# Designing a minibinder against Yersinia p37

The target is the putative tail fiber assembly protein p37 from Yersinia, or possibly one domain of it.

Target sequence: MKALFSPKLITFIPENMVVDGSYSHNITDSLIAVTDEELATYWRQNSPDGKTLGVVDGRPIWVNLPLPLHEELVLGSSTKKSQLKADADSEIDWRQDAVDAEEANKKEISALAAWRKYRIALMRIDVSHMPITWPIKPE

Starting minibinder, 70 residues: SALEQELKKEQAIDEIRQYVRIQLDNGPITQEDLLQLARMAIKAKKEGIITKDDVSELLDEQHKEIAKAQ

Predicted complex (target, then binder):
């Protein structure tokens, strides 16, 4: 499978999703073809330590990880907190349904308690105060 | 002009929405993806294209989409 690169968004888009109309015109118009070497190096590859995907002369390249502004870190952490809370809500909701229906097994009851404790820890996080220690998800 | 500014705002918001969709279509959202999302929104705000309230609303919308997809 091949992909095209967006220098504007600094990301790759699989070619099949470009041709099937998954994304709007202002996104697909900015895409460029890349070499097989660039695909093998950058698309779906882990960045080297201290590097992130960037753009130099319109091409993908590993660049030094930029020093994030506090505002950027807070917004990113706020998004992560919301995502983790939604995960916890989902894990709690169906286990609570099982308890309410008198169908929960002992493992499900124990996991429900663990997810509730995890959600409490999440809600106590102040994303504007760093560093953040993220609680470990229950199993 | 006012029309030009509104088109720039719509374009910036659309780019941010599509960025998130592209990352969700490629796999789990990473911390780097969240930082880049924040950078795009902050850049548009600093350029005067969107307001601070627009950033808050847009990012709230996007983290709900991320949670729903994952």
């Amino acid at each position: 499978m091949k992909a095209l690169f967006s220098p504007k968004l600094i990301t790759f888009i699989p070619e099949n999703m470009v041709v099937d109309g998954s994304y709007s015109h202002n996104i697909t118009d900015s895409l460029i073809a890349v070499t097989d070497e660039e695909l093998a190096t950058y698309w779906r590859q882990n960045s080297p330590d201290g590097k992130t995907l960037g753009v130099v002369d319109g091409r993908p390249i590993w660049v030094n990880l930029p020093l994030p502004l506090h505002e950027e870190l807070v917004l990113g952490s706020s998004t992560k907190k919301s995502q983790l809370k939604a995960d916890a809500d989902s894990e709690i909701d169906w286990r609570q349904d099982a308890v309410d229906a008198e169908e929960a097994n002992k493992k499900e009851i124990s996991a429900l308690a663990a997810w509730r404790k995890y959600r409490i820890a999440l809600m106590r996080i102040d994303v504007s105060h760093m560093p953040i220690t993220w609680p470990i998800k229950p199993e | 002009s006012a029309l030009e500014q509104e088109l720039k705002k719509e374009q910036a918001i659309d780019e941010i929405r599509q960025y998130v969709r592209i990352q969700l279509d490629n796999g789990p959202i990473t911390q780097e993806d969240l930082l880049q999302l924040a950078r795009m929104a902050i850049k548009a705000k600093k350029e005067g294209i969107i307001t601070k309230d627009d950033v808050s609303e847009l990012l709230d919308e996007q983290h709900k989409e991320i949670a729903k997809a994952q």

The target site has two parts. Strands and loops between Lys8 and Ile27 face helix 1 of the binder, while a loop and helical stretch from Pro66 to Ala86 face helices 2 and 3.

All structures are computed, and each edit's effect is inferred from the predicted interface rather than measured. Each variant is built on and compared with the baseline, the best design so far.

## 1. A67M

A67M leaves predicted binding about the same. In helix 3, Ala67 only grazes target Ala86, whereas methionine lies against Ser82, Gln83 and Ala86. The extra contact brings no evident benefit, so alanine stays.

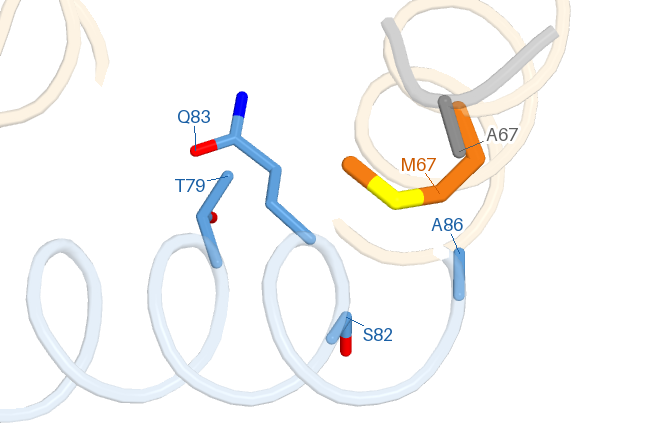
A67M beside target Ser82, Gln83 and Ala86, with the old side chain gray, the new one orange and target residues blue. Throughout, dashed lines are the polar contacts of just the one model drawn; some don't hold up in repeat predictions, and the text doesn't count them.

## 2. Q11N

Q11N comes out level with the baseline in the prediction. Either amide at this helix 1 position merely brushes target Asn26, so shortening the side chain probably has little to disturb. Gln11 remains.

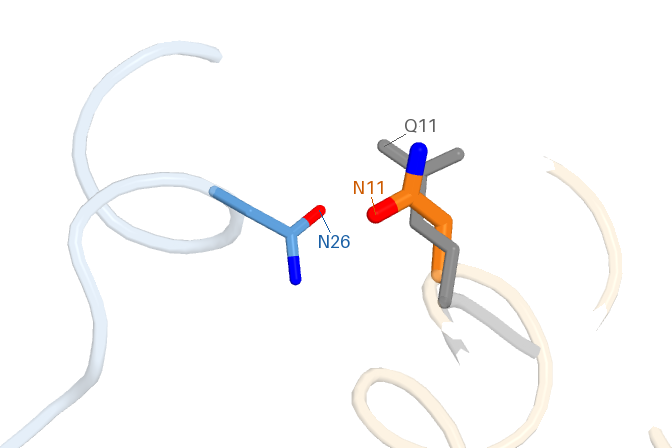
Q11N next to target Asn26.

## 3. Q70F

Predicted binding is essentially unchanged by Q70F. The binder's last residue trades a hydrogen bond to target Gln83 for packing against the same residue. The two interactions may be of similar worth, and the edit is not kept.

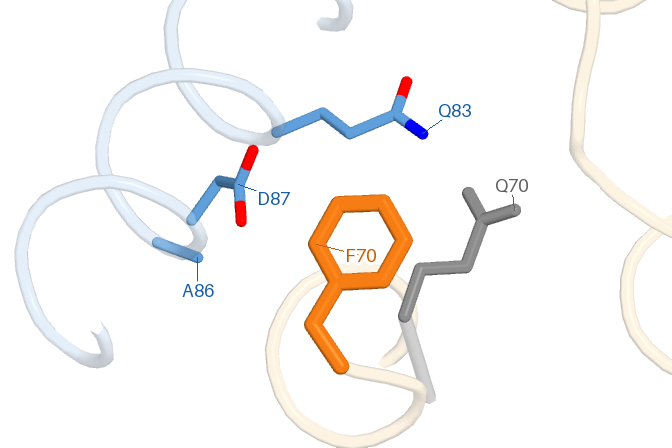
Q70F with target Gln83, Ala86 and Asp87.

## 4. K45G

K45G makes no appreciable difference to the prediction. Lys45 in helix 2 forms a salt bridge with target Glu71, while glycine has no lasting contact. The bridge seems dispensable, as charge pairs exposed to water often are. The baseline keeps lysine.

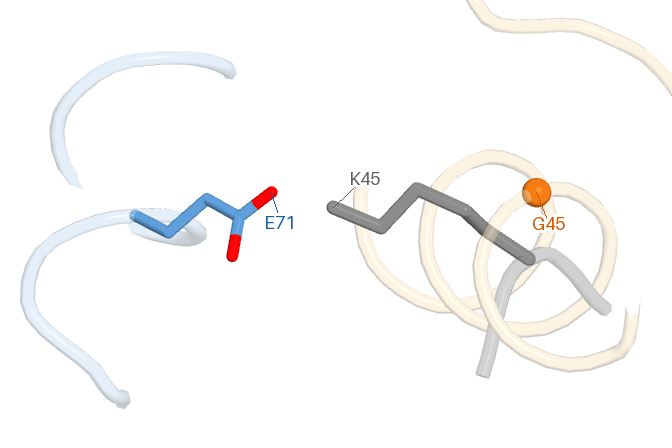
K45G opposite target Glu71.

## 5. Q23N

Q23N is predicted to weaken binding. Gln23 in helix 1 hydrogen-bonds to target Thr11, and with asparagine the binder cannot be placed reliably. An amide one methylene shorter may fail to reach its partner, though no dependable structure confirms this. Glutamine stays.

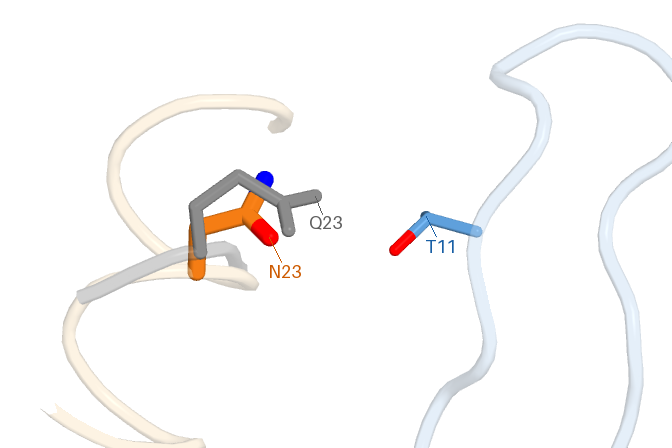
Q23N near target Thr11.

## 6. R39P

The R39P variant comes out behind in the prediction. Arg39 rests against target Glu72 and forms a salt bridge with it; the proline variant's placement is uncertain. Proline removes the charge and probably also distorts helix 2, since it cannot donate a backbone hydrogen bond. Either effect could be responsible, and the edit is dropped.

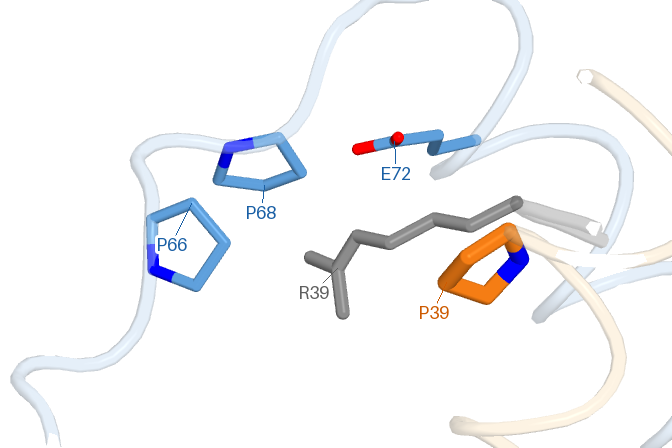
R39P with target Pro66, Pro68 and Glu72.

## 7. N26I

With N26I, predicted binding holds steady. The binder's Asn26, in helix 1, skims target Phe12, Pro14, Trp43 and Arg44. Isoleucine settles against Pro14, but this nonpolar contact apparently adds little, so the baseline stands.

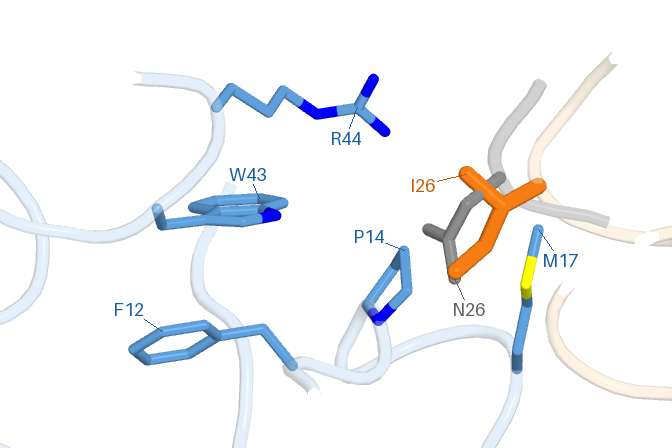
N26I among target Phe12, Pro14, Trp43 and Arg44.

## 8. Q18R

Q18R falls behind the baseline in the prediction. Gln18 in helix 1 lies against target Ile27, and the arginine variant finds no well-defined position on the target. A longer, charged side chain may fit poorly against this loop and helix. Gln18 is retained.

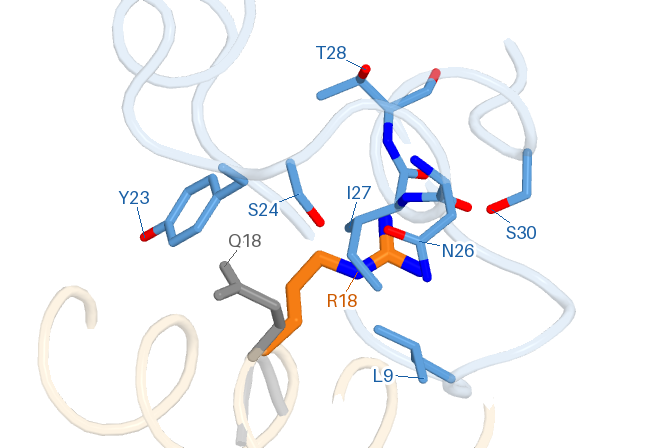
Q18R laid onto the earlier design's pose, near target Tyr23, Ser24 and Ile27.

## 9. E32I

E32I is neutral in the prediction. Glu32 in helix 2 has only glancing contact with target Ser47, Lys51 and Thr52, and isoleucine just reaches Thr52. The position seems too peripheral for this swap to matter, and glutamate stays.

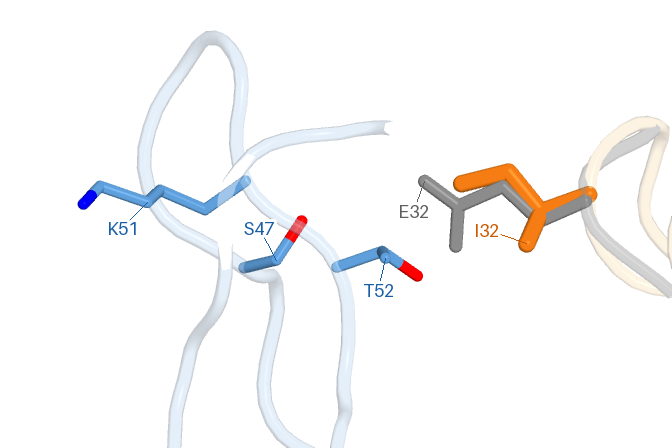
E32I with target Ser47, Lys51 and Thr52.

## 10. N26K

N26K is predicted to strengthen binding and enters the baseline. Where the binder's asparagine makes only faint contacts, lysine hydrogen-bonds to target Thr11 and the backbone of Phe12. Since isoleucine has no clear effect here, the likely advantage is a hydrogen-bond donor on a chain long enough to reach the strand.

Elsewhere, the backbone of binder Gln11 gains a hydrogen bond to target Asn26. Binder Arg21 also bonds to the backbone of target Ser22, but that bond appears in several neutral variants and is unlikely to explain the gain.

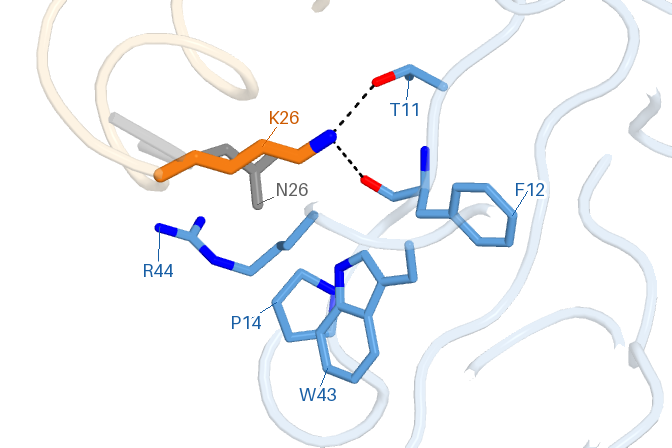
N26K beside target Thr11, Phe12 and Pro14.

## 11. R21K

R21K comes out ahead in the prediction and is carried forward. Both residues at this helix 1 position hydrogen-bond to the backbone of target Ser22 and pack against Tyr23, so their own contacts do not explain the result. Nearby, binder Gln18 gains packing against target Ser24 and a hydrogen bond to its backbone. The slimmer lysine may let the helix sit closer to this loop.

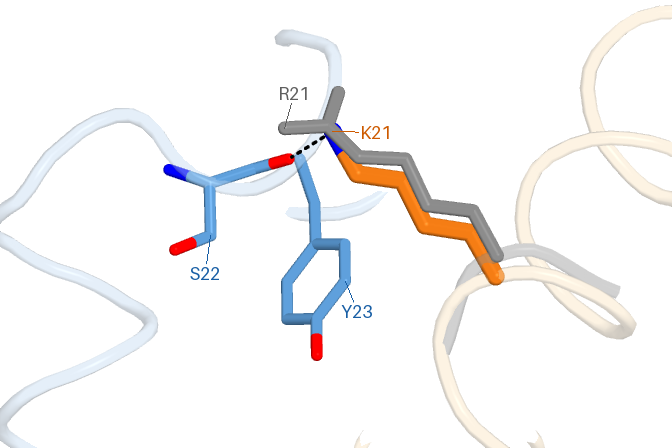
R21K with target Ser22 and Tyr23.

## 12. D60L

The prediction puts D60L ahead, making it the new baseline. Asp60 in helix 3 has no persistent partner, whereas leucine leans against target Ser82 and Gln83. Even polar residues offer carbon surface for packing, and covering it plausibly accounts for the gain. The salt bridge from binder Lys45 to target Glu71 disappears, in keeping with its apparent unimportance in K45G.

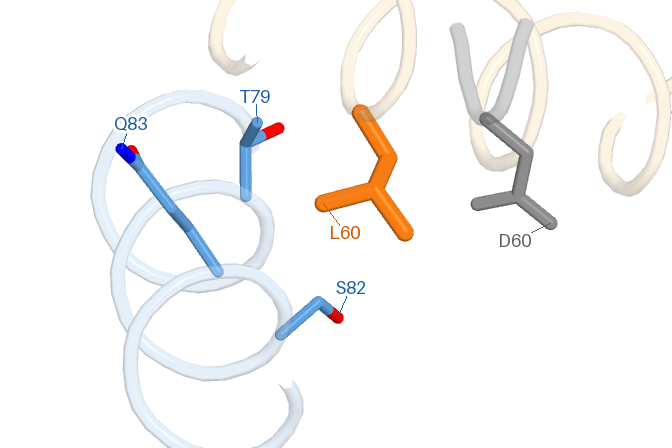
D60L facing target Thr79, Ser82 and Gln83.

## 13. D25L

D25L is predicted to weaken binding greatly. Asp25 in helix 1 contacts target Met17 and hydrogen-bonds to Tyr23; leucine preserves only the Met17 contact. Binder Gln18 also loses its hold on target Ser24, and new packing by binder Glu15 and Ile22 does not compensate. The aspartate's hydrogen bond probably helps align helix 1 with the loop. Asp25 stays.

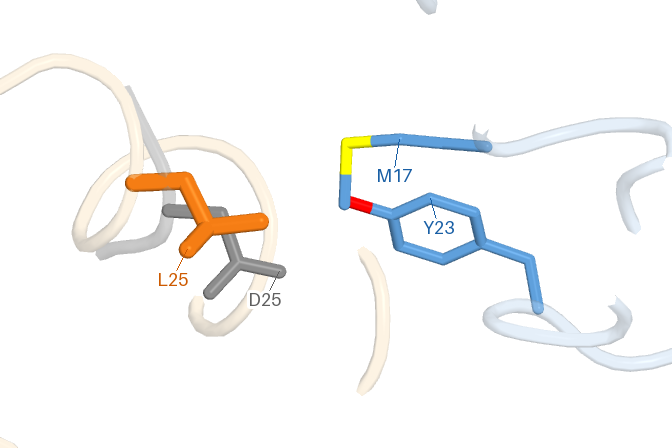
D25L with target Met17 and Tyr23.

## 14. Q23H

Q23H ties with the baseline in the prediction and is not adopted. In this background, binder Gln23 only brushes target Thr11, as does histidine. The contrast with Q23N may reflect histidine's greater size, or a reduced need for this position now that binder Lys26 bonds to Thr11.

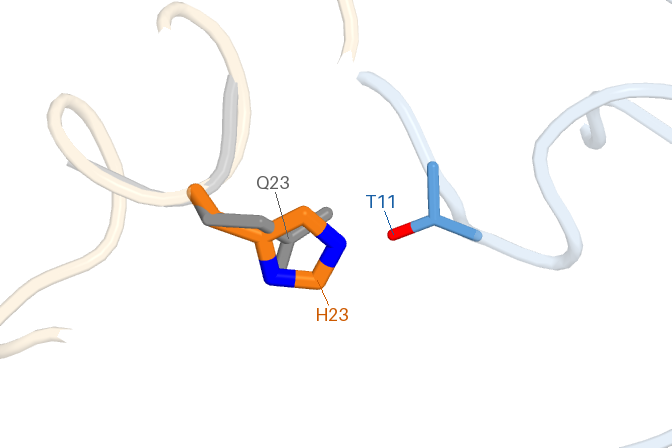
Q23H near target Thr11.

## 15. H63Y

H63Y is predicted to strengthen binding and joins the baseline. His63 in helix 3 rests on target Thr79, and tyrosine extends that contact to Lys80 and Gln83. The larger ring presumably helps by spanning adjacent turns of the target helix.

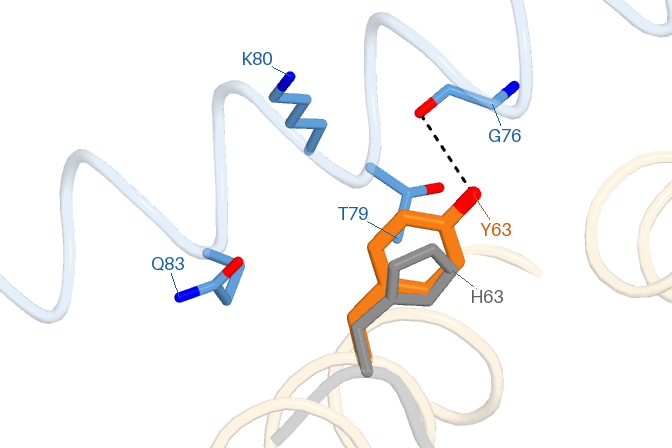
H63Y against target Thr79, Lys80 and Gln83.

## 16. Q18R

On the current baseline, Q18R comes out far behind in the prediction. Gln18 now nestles against target Tyr23, Ser24 and Ile27 and hydrogen-bonds to the Ser24 backbone. Arginine again leaves the binder without a reliable placement. The penalty is larger than in variant 8, perhaps because a closer fit is being disrupted. Glutamine stays.

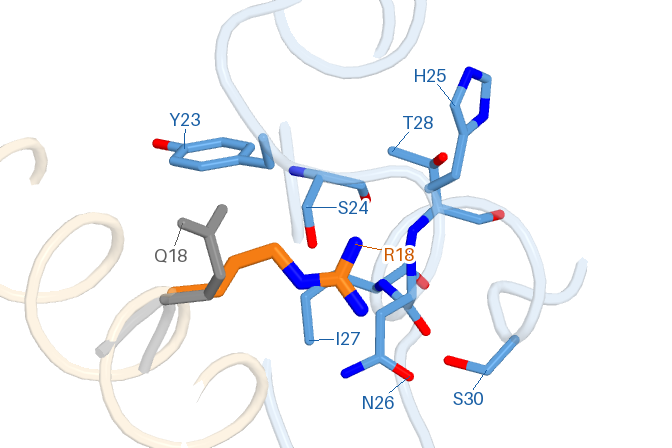
Q18R laid onto the earlier design's pose, among target Tyr23, Ser24, Asn26 and Ile27.

## What the target favors

The best design is variant 15, which combines N26K, R21K, D60L and H63Y. It comes out far ahead of the start, with a confidently predicted interface.

Final sequence: SALEQELKKEQAIDEIRQYVKIQLDKGPITQEDLLQLARMAIKAKKEGIITKDDVSELLLEQYKEIAKAQ

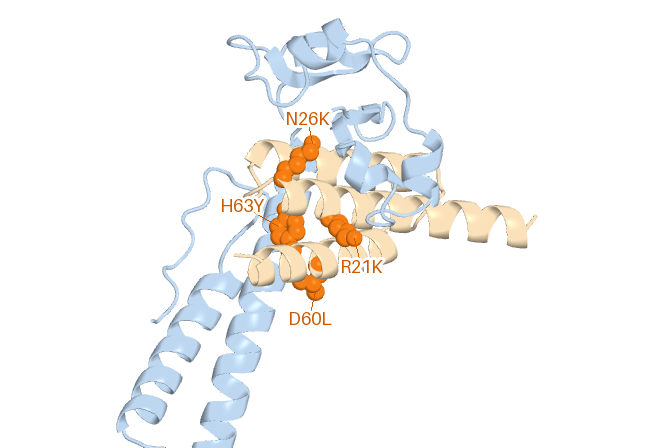
The final complex, with the target pale blue, the binder pale orange and side chains that differ from the start as orange spheres.

Along the target's strands and loops, the predictions favor polar side chains of suitable reach on binder helix 1: glutamine at 18 for target Ser24, lysine at 21 for Ser22, aspartate at 25 for Tyr23, and lysine at 26 for Thr11. Binder Asp14, Glu15 and Ile22 add hydrogen bonds, a salt bridge and packing, respectively, though no variant tests them.

Along the target's helical stretch, they favor bulky packing groups on helix 3, with leucine at 60 and tyrosine at 63 covering the surface from target Thr79 to Gln83. On helix 2, Arg39 pairs with target Glu72, and the untested Ile42 joins helix 3's Val55 and Leu59 around target Leu75.

The predictions argue against arginine at binder position 18, leucine at 25, proline at 39 and, at least in the starting background, asparagine at 23. They are indifferent to the edits tried at 11, 32, 45, 67 and 70, so added contact alone does not ensure stronger predicted binding.